The target is a BrnT family toxin from Polynucleobacter tropicus.

Target sequence: MDFEWDLAKSNACRNSRNFDFAYVIAIFVDPTLLVEHDQRWDYGEERFRALGIVEGKVYVVVFTRRDKAIRIISARRANGMEVKRYEKNSSSQR

Starting minibinder sequence: MAFLELARLASRVLRPFGDDDDDVDVRFSERPIAEGLSVFRFRIRINDEDEYEFEIIVPDDPRRRARERRLRRLLRRLLRRVRRRRRR

Folding the sequences together gives this model.
Amino acid sequence: MDFEWDLAKSNACRNSRNFDFAYVIAIFVDPTLLVEHDQRWDYGEERFRALGIVEGKVYVVVFTRRDKAIRIISARRANGMEVKRYEKNSSSQR
Amino acid sequence: MAFLELARLASRVLRPFGDDDDDVDVRFSERPIAEGLSVFRFRIRINDEDEYEFEIIVPDDPRRRARERRLRRLLRRLLRRVRRRRRR
């Protein structure tokens, strides 16, 4: 299990949102993690969006795959609609 | 999970590198090597020029403070080496 990121981007997230990338990668051990292909951004690089829970809160993490590593691109708290989507997915998998 | 705790600790210690003008990439990995033992690896790459990689063998389980102290010591040593080279 390999993770990587730009350190300055992780610091910026911490400064503006009060969590960093090292905290939020805990979503990847969430057994009900919801992962979607993210087509909004770049035709030359596959990006994915993960909705997962850490300490009772749902986060959205954008990542790409590089070699065998997950590269974290950005992270934020999930909004209300995203929480509902996560909760529906979590319930159907229980 | 030992990996998440070690990654969080390493990220806190490395944070000052991200406040510089340098482009700094970090990578963390964990690989099991025997029952109850893992290798935690971290790599720091600065401006696509310098790369530093460290490994630490850790028990999967219980001595969080000992792992924390050992990792902090290694990371401080890394920081001193990197800063000395960058000032040449």

All structures and outcomes here are computed rather than measured, with each effect judged by comparing predicted complexes.

R8S+V26Y is far less likely to bind than the starting design, by the model. Binder R8, on the first helix, lies against target A22 and Y23 and hydrogen-bonds to the Y23 backbone. Binder V26, on the first strand, pairs its backbone with target W5 and nestles against W5 and L7. The mutant cannot be placed reliably; serine may be too short, tyrosine too bulky, or both.

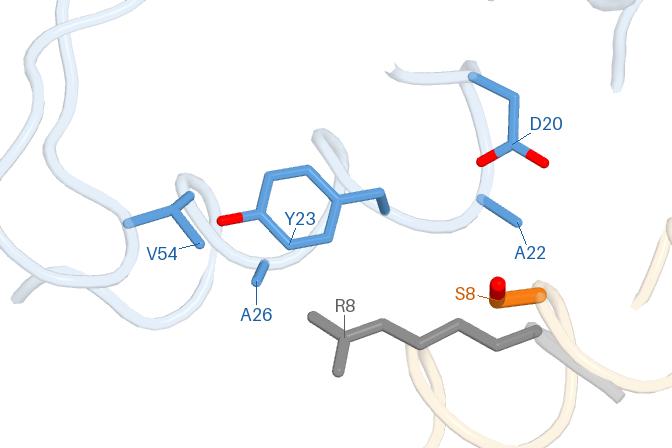
R8S laid onto the earlier pose, with the old side chain gray, the new one orange and target residues, including A22 and Y23, blue. These views use one predicted model apiece and draw its polar contacts as dashes; the text follows the consensus of the predictions, so the two can differ.

S11F+R43T also underperforms badly in silico. Binder S11, in the first helix, sits just within reach of target W5, D20 and A22, while R43 on the second strand grazes target E4. No dependable complex emerges. A phenylalanine ring might not fit where the serine sits, though its effect cannot be separated from that of R43T.

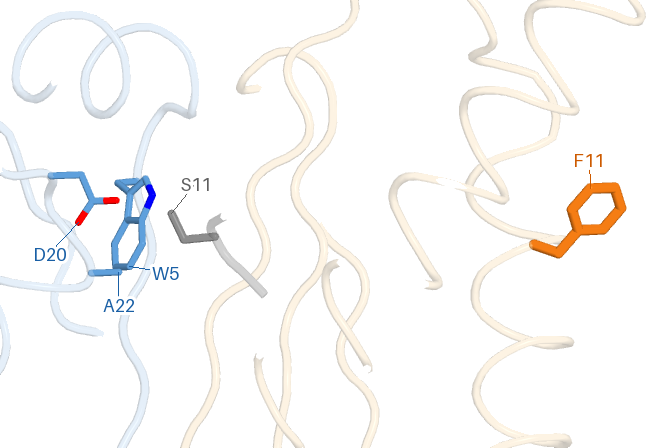
S11F superposed on the earlier pose, near target W5, D20 and A22.

With L14M+G18S+D25R+E30V, the model finds the design less likely to bind. Binder M14 and S18 turn glancing contacts with target L7 into real packing, and S18 hydrogen-bonds to target N11. Binder D25 forms a salt bridge with target R71 but sits beside the like-charged D6; arginine reverses this, bridging to D6 while pressing against R71. Position 30 still only brushes target M1. One repulsion seems to replace another, and the contacts do not clearly explain the decline.

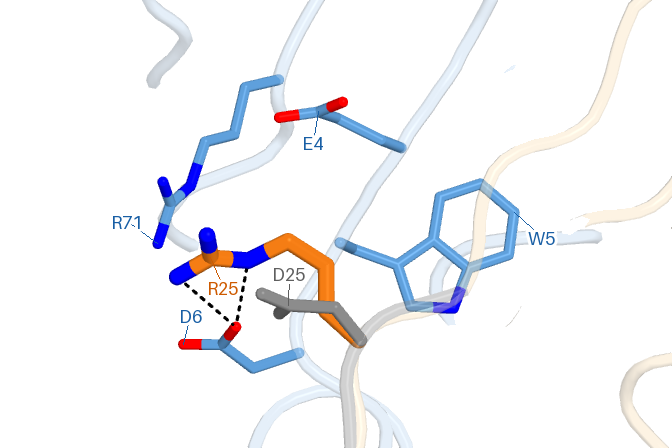
D25R beside target E4, W5, D6 and R71.

A7I+R15E+D25K+F28L underperforms the starting design in silico, and it docks differently. Binder I7 reaches target Y23 and A26, where alanine only skims A22. However, E15 loses the arginine's backbone hydrogen bond to target N11 and its packing against R14, and K25 has no bridge to target R71. Binder L28 gives up the contact with target W5 and pairs with target M1 instead of F3, suggesting that the strand has slipped out of register.

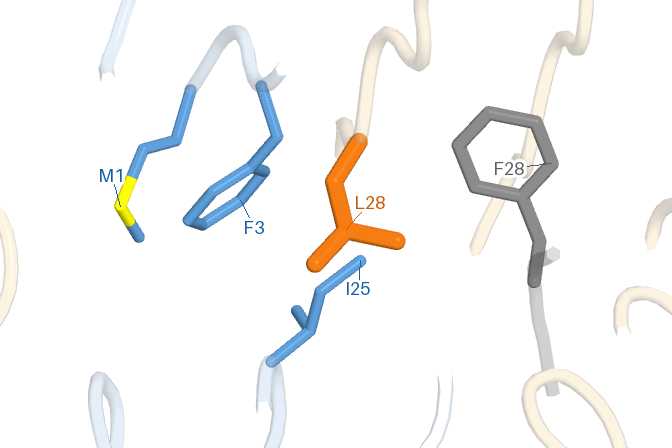
F28L with target M1, F3 and I25, the old binder laid onto the new pose.

The model rates D25Q+S29V much less likely to bind. Both mutations lie on the binder's first strand: one removes the charge between target D6 and R71, and the other puts a branched hydrophobic group where serine rests against target D2. With no trustworthy pose, this pair alone cannot tell us which matters.

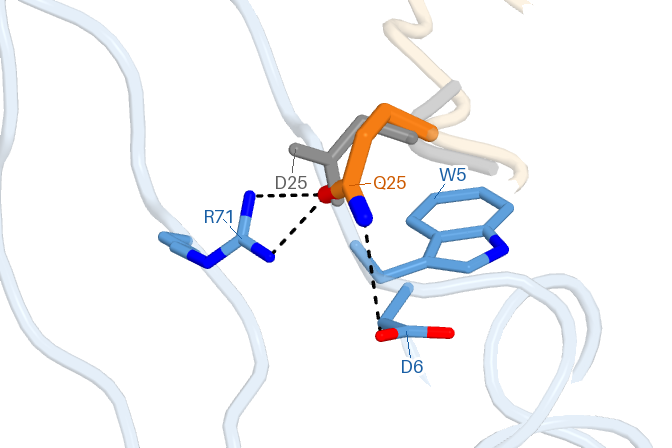
D25Q alongside target W5, D6 and R71.

A7E+V24Q+R27Q+E30K underperforms by a wide margin in silico, and its placement is uncertain. Binder V24 pairs with and leans on target L7, while binder R27 forms salt bridges with target D2 and E4. Glutamine offers neither the hydrophobic surface nor the charge, a plausible cost. The other mutations alter the charge at light contacts with target A22 and M1.

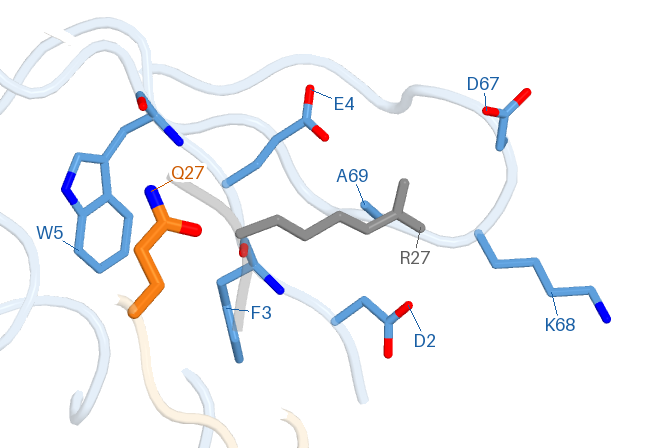
R27Q overlaid on the earlier pose, with target residues including D2 and E4.

M1G+V26L leaves the design far less likely to bind, by the model, with no convincing docking. Glycine removes the side chain that binder M1 rests on target V29. Leucine keeps position 26 hydrophobic, so if it contributes, the reason may be its shape against target W5 and L7, or valine's greater preference for strands.

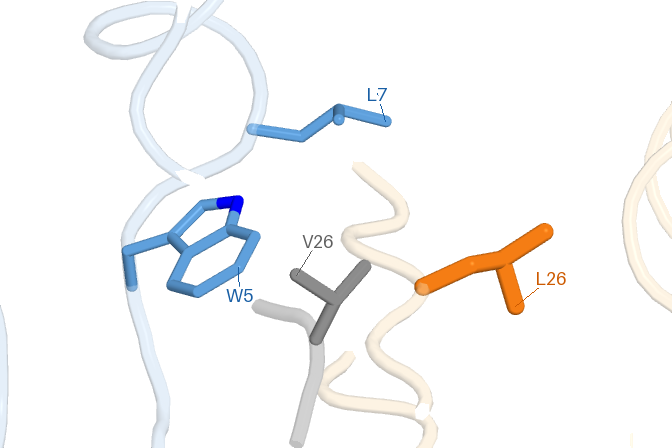
V26L set on the earlier pose, next to target W5 and L7.

In silico, M1L+V24F falls far short of the starting design. Both positions stay hydrophobic, yet the binder finds no reliable seat. Leucine may fit target V29 less well than methionine does, or phenylalanine may be too large where binder V24 meets target L7.

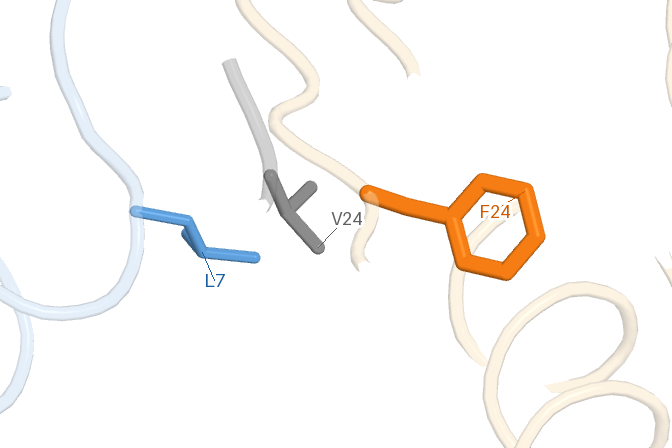
V24F and target L7, with the mutant laid onto the earlier pose.

L4E+R15S is much less likely to bind, according to the model. Binder L4 covers target I25 and A26, a hydrophobic patch where a carboxylate would probably be unwelcome. Further along the helix, serine lacks the reach that lets binder R15 lie along target R14. The mutant's pose is too uncertain to check either idea.

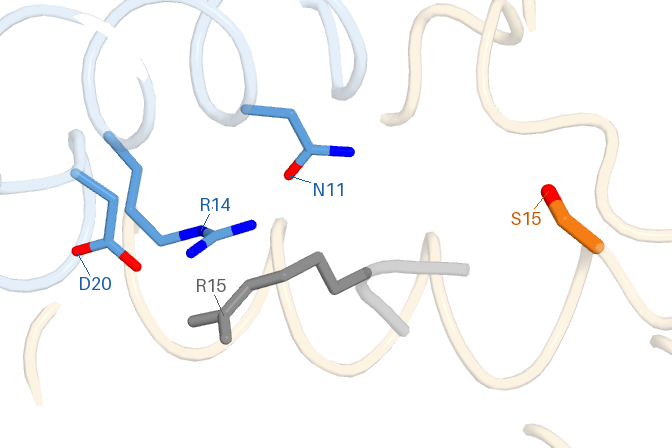
R15S superposed on the earlier pose, near target N11, R14 and D20.

F17M+G18V+V26I+F28N heavily underperforms in silico, giving no credible complex. Binder F17 and G18 only skim target L7, with G18 also near A8 and N11, whereas binder V26 and F28 both pair with the target strand and press on its W5. Trading an aromatic ring for a small amide is a reasonable suspect, but any of the four mutations could contribute.

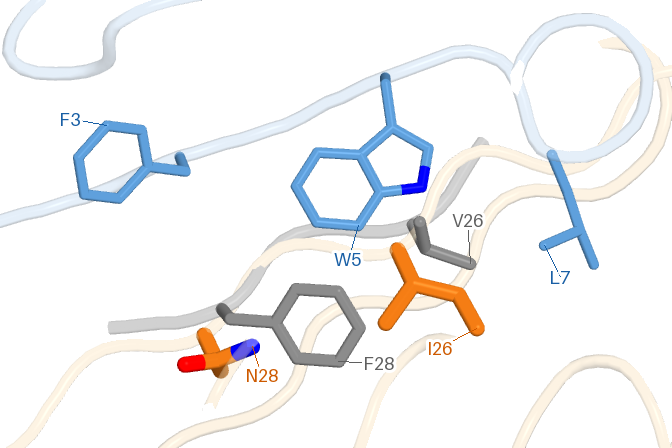
V26I+F28N on the earlier pose, with target F3, W5 and L7.

For L4Y+R15T+V26Y, binding is far less likely by the model, and no pose is well supported. Tyrosines replace the smaller aliphatic groups facing target I25 and A26 on one side and W5 and L7 on the other, while threonine shortens the side chain beside target R14. Crowding and lost packing are both possible.

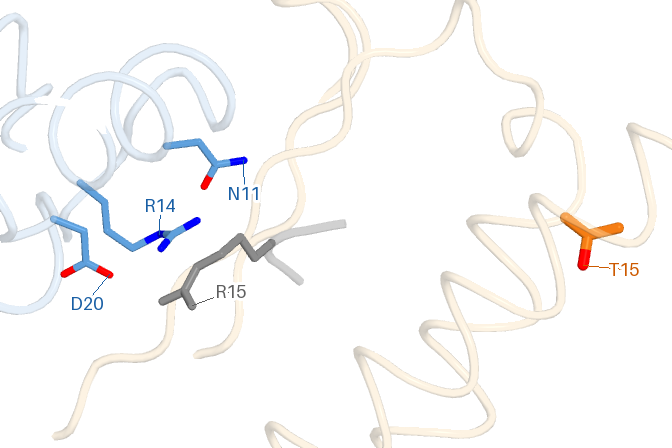
R15T overlaid on the earlier pose, beside target N11, R14 and D20.

A7D+L14I+G18A greatly underperforms in silico, so the starting sequence remains the best design so far. These helix positions make only faint contacts: binder A7 with target A22, and L14 and G18 around target L7. That does little to explain why the mutant cannot be docked reliably, although aspartate and isoleucine both suit a helix less well than the residues they replace.

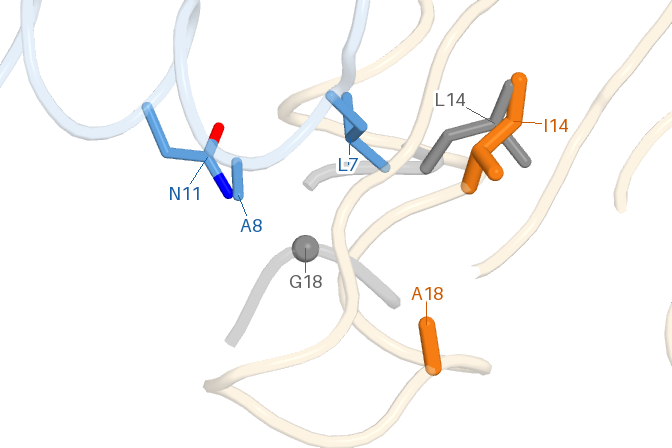
G18A+L14I set on the earlier pose, near target L7, A8 and N11.

F17L+D25Q outperforms the starting design in silico and is carried forward. Binder L17 grazes target L7 just as phenylalanine does. Binder Q25 gives up the salt bridge but hydrogen-bonds to both target D6 and R71 and lies against D6, although binder D23 now sits near that same acid. A neutral amide may suit these oppositely charged neighbours better than aspartate, arginine or lysine, each of which would repel one. D25Q also appears in the unsuccessful D25Q+S29V, so context matters: S29V may be harmful, F17L helpful, or both.

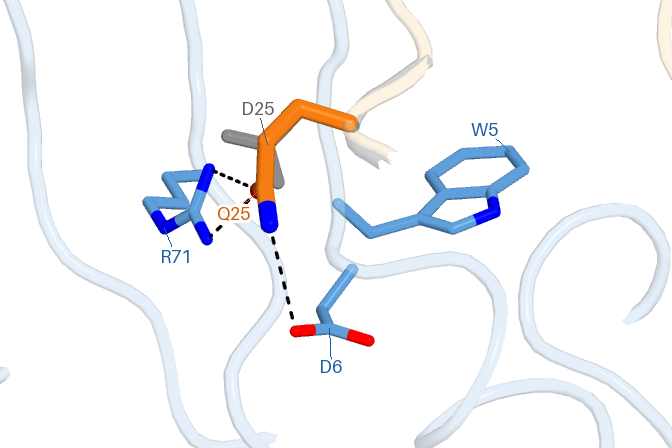
D25Q with target W5, D6 and R71.

Adding E30D+I33L+I56V+D60R makes the design more likely to bind, by the model, and all four are kept. In the best design so far, binder E30 already pairs with the backbone of target M1. Aspartate retains that pairing and adds a hydrogen bond to the same backbone, while binder M1 and F3 close in on that methionine. This may secure the end of the strand, though the other three mutations, which make no lasting target contact, could act through the fold.

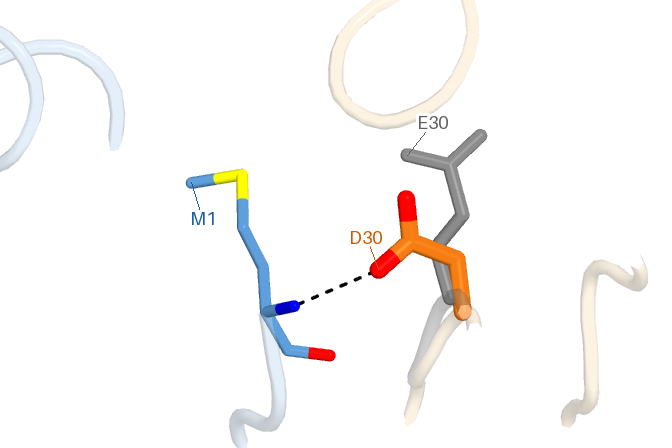
E30D next to target M1.

L9F+R76D underperforms the best design so far by a large margin in silico and is dropped. Neither position, on the binder's first and second helices respectively, holds a target contact before or after. Nevertheless the pose shifts, and target M1 loses its pairing with binder D30 and its packing with binder M1 and F3. The effect is presumably indirect, perhaps through how the helices settle.

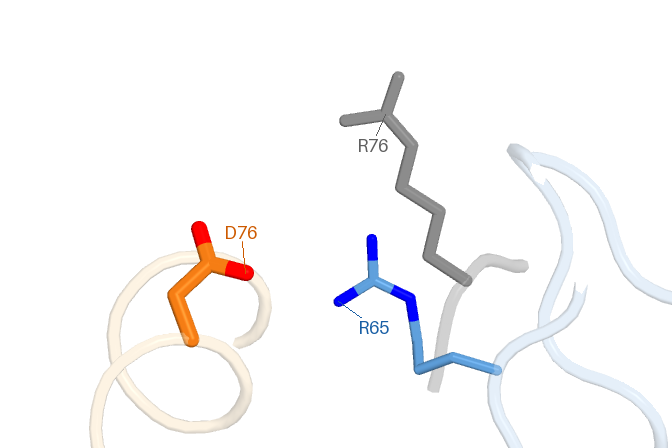
R76D and target R65, with the old binder laid onto the new pose.

By the model, L6F+F54M+P62E is more likely to bind than the best design so far, and it takes its place. The mutations lie in the binder's first helix, its third strand and a loop, and none engages the target steadily in either form. The contacts do not account for the gain; a change in the binder's own packing is one possibility.

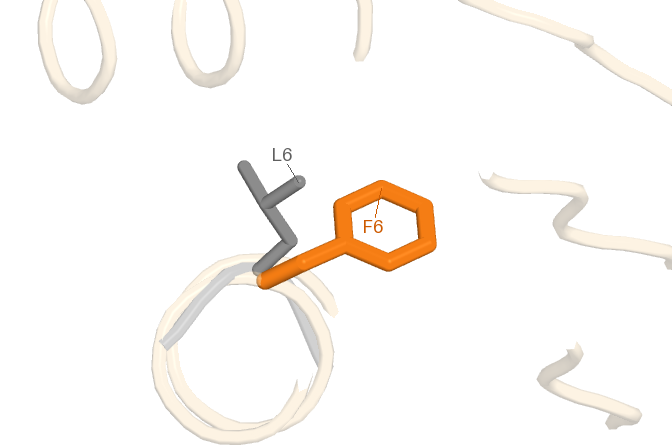
L6F, with no target residue close enough to draw.

E49R+D61S+L75V performs about the same in silico as the best design so far and is not kept. These positions, in the binder's third strand, a loop and the second helix, have no persistent target contacts before or after. Elsewhere, binder R8 gains packing against target Y23 while binder S11 loses a hydrogen bond to target D20, changes that may offset each other.

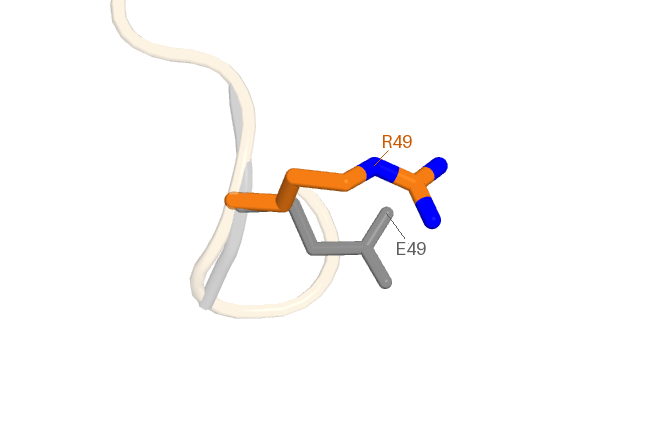
E49R, with no target residue near enough to be shown.

The best design overall carries F17L+D25Q, E30D+I33L+I56V+D60R and L6F+F54M+P62E. By the model it is far more likely to bind than the starting design, and its interface is predicted with confidence.

Final sequence: MAFLEFARLASRVLRPLGDDDDDVQVRFSDRPLAEGLSVFRFRIRINDEDEYEMEVIVPRDERRRARERRLRRLLRRLLRRVRRRRRR

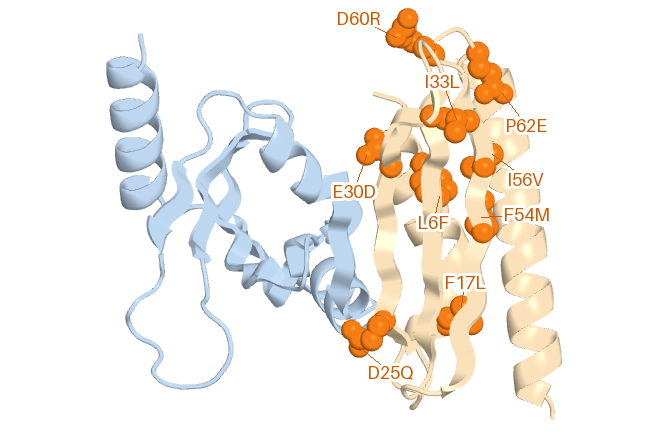
The whole final complex, with the target pale blue, the binder pale orange and side chains that differ from the start as orange spheres.

The predictions favor a binder strand that runs antiparallel to the target's N-terminal strand, with binder V24, V26, F28 and D30 pairing with target L7, W5, F3 and M1 respectively. They favor compact valines at 24 and 26 and an aromatic ring at 28 to cover target L7 and W5. On the strand's other face, they favor neutral Q25 between target D6 and R71, positive R27 for target D2 and E4, and small, polar S29 beside target D2.

From the binder's N-terminus and first helix, the favored design brings hydrophobic M1, F3 and L4 to target M1, F3, I25 and A26, and the long R8 side chain to target A22. Binder S11 and R15 meet target D20 with a hydrogen bond and a salt bridge, and binder R15 and D19 hydrogen-bond to target N11.

The predictions disfavor mutants that enlarge binder positions 11, 24 or 26, put a positive charge at 25, or give up L4, R15, R27 or F28. They also respond, in both directions, to positions outside the interface. Since every mutant combines several mutations, these preferences are inferred from the pattern and are not established for any single residue.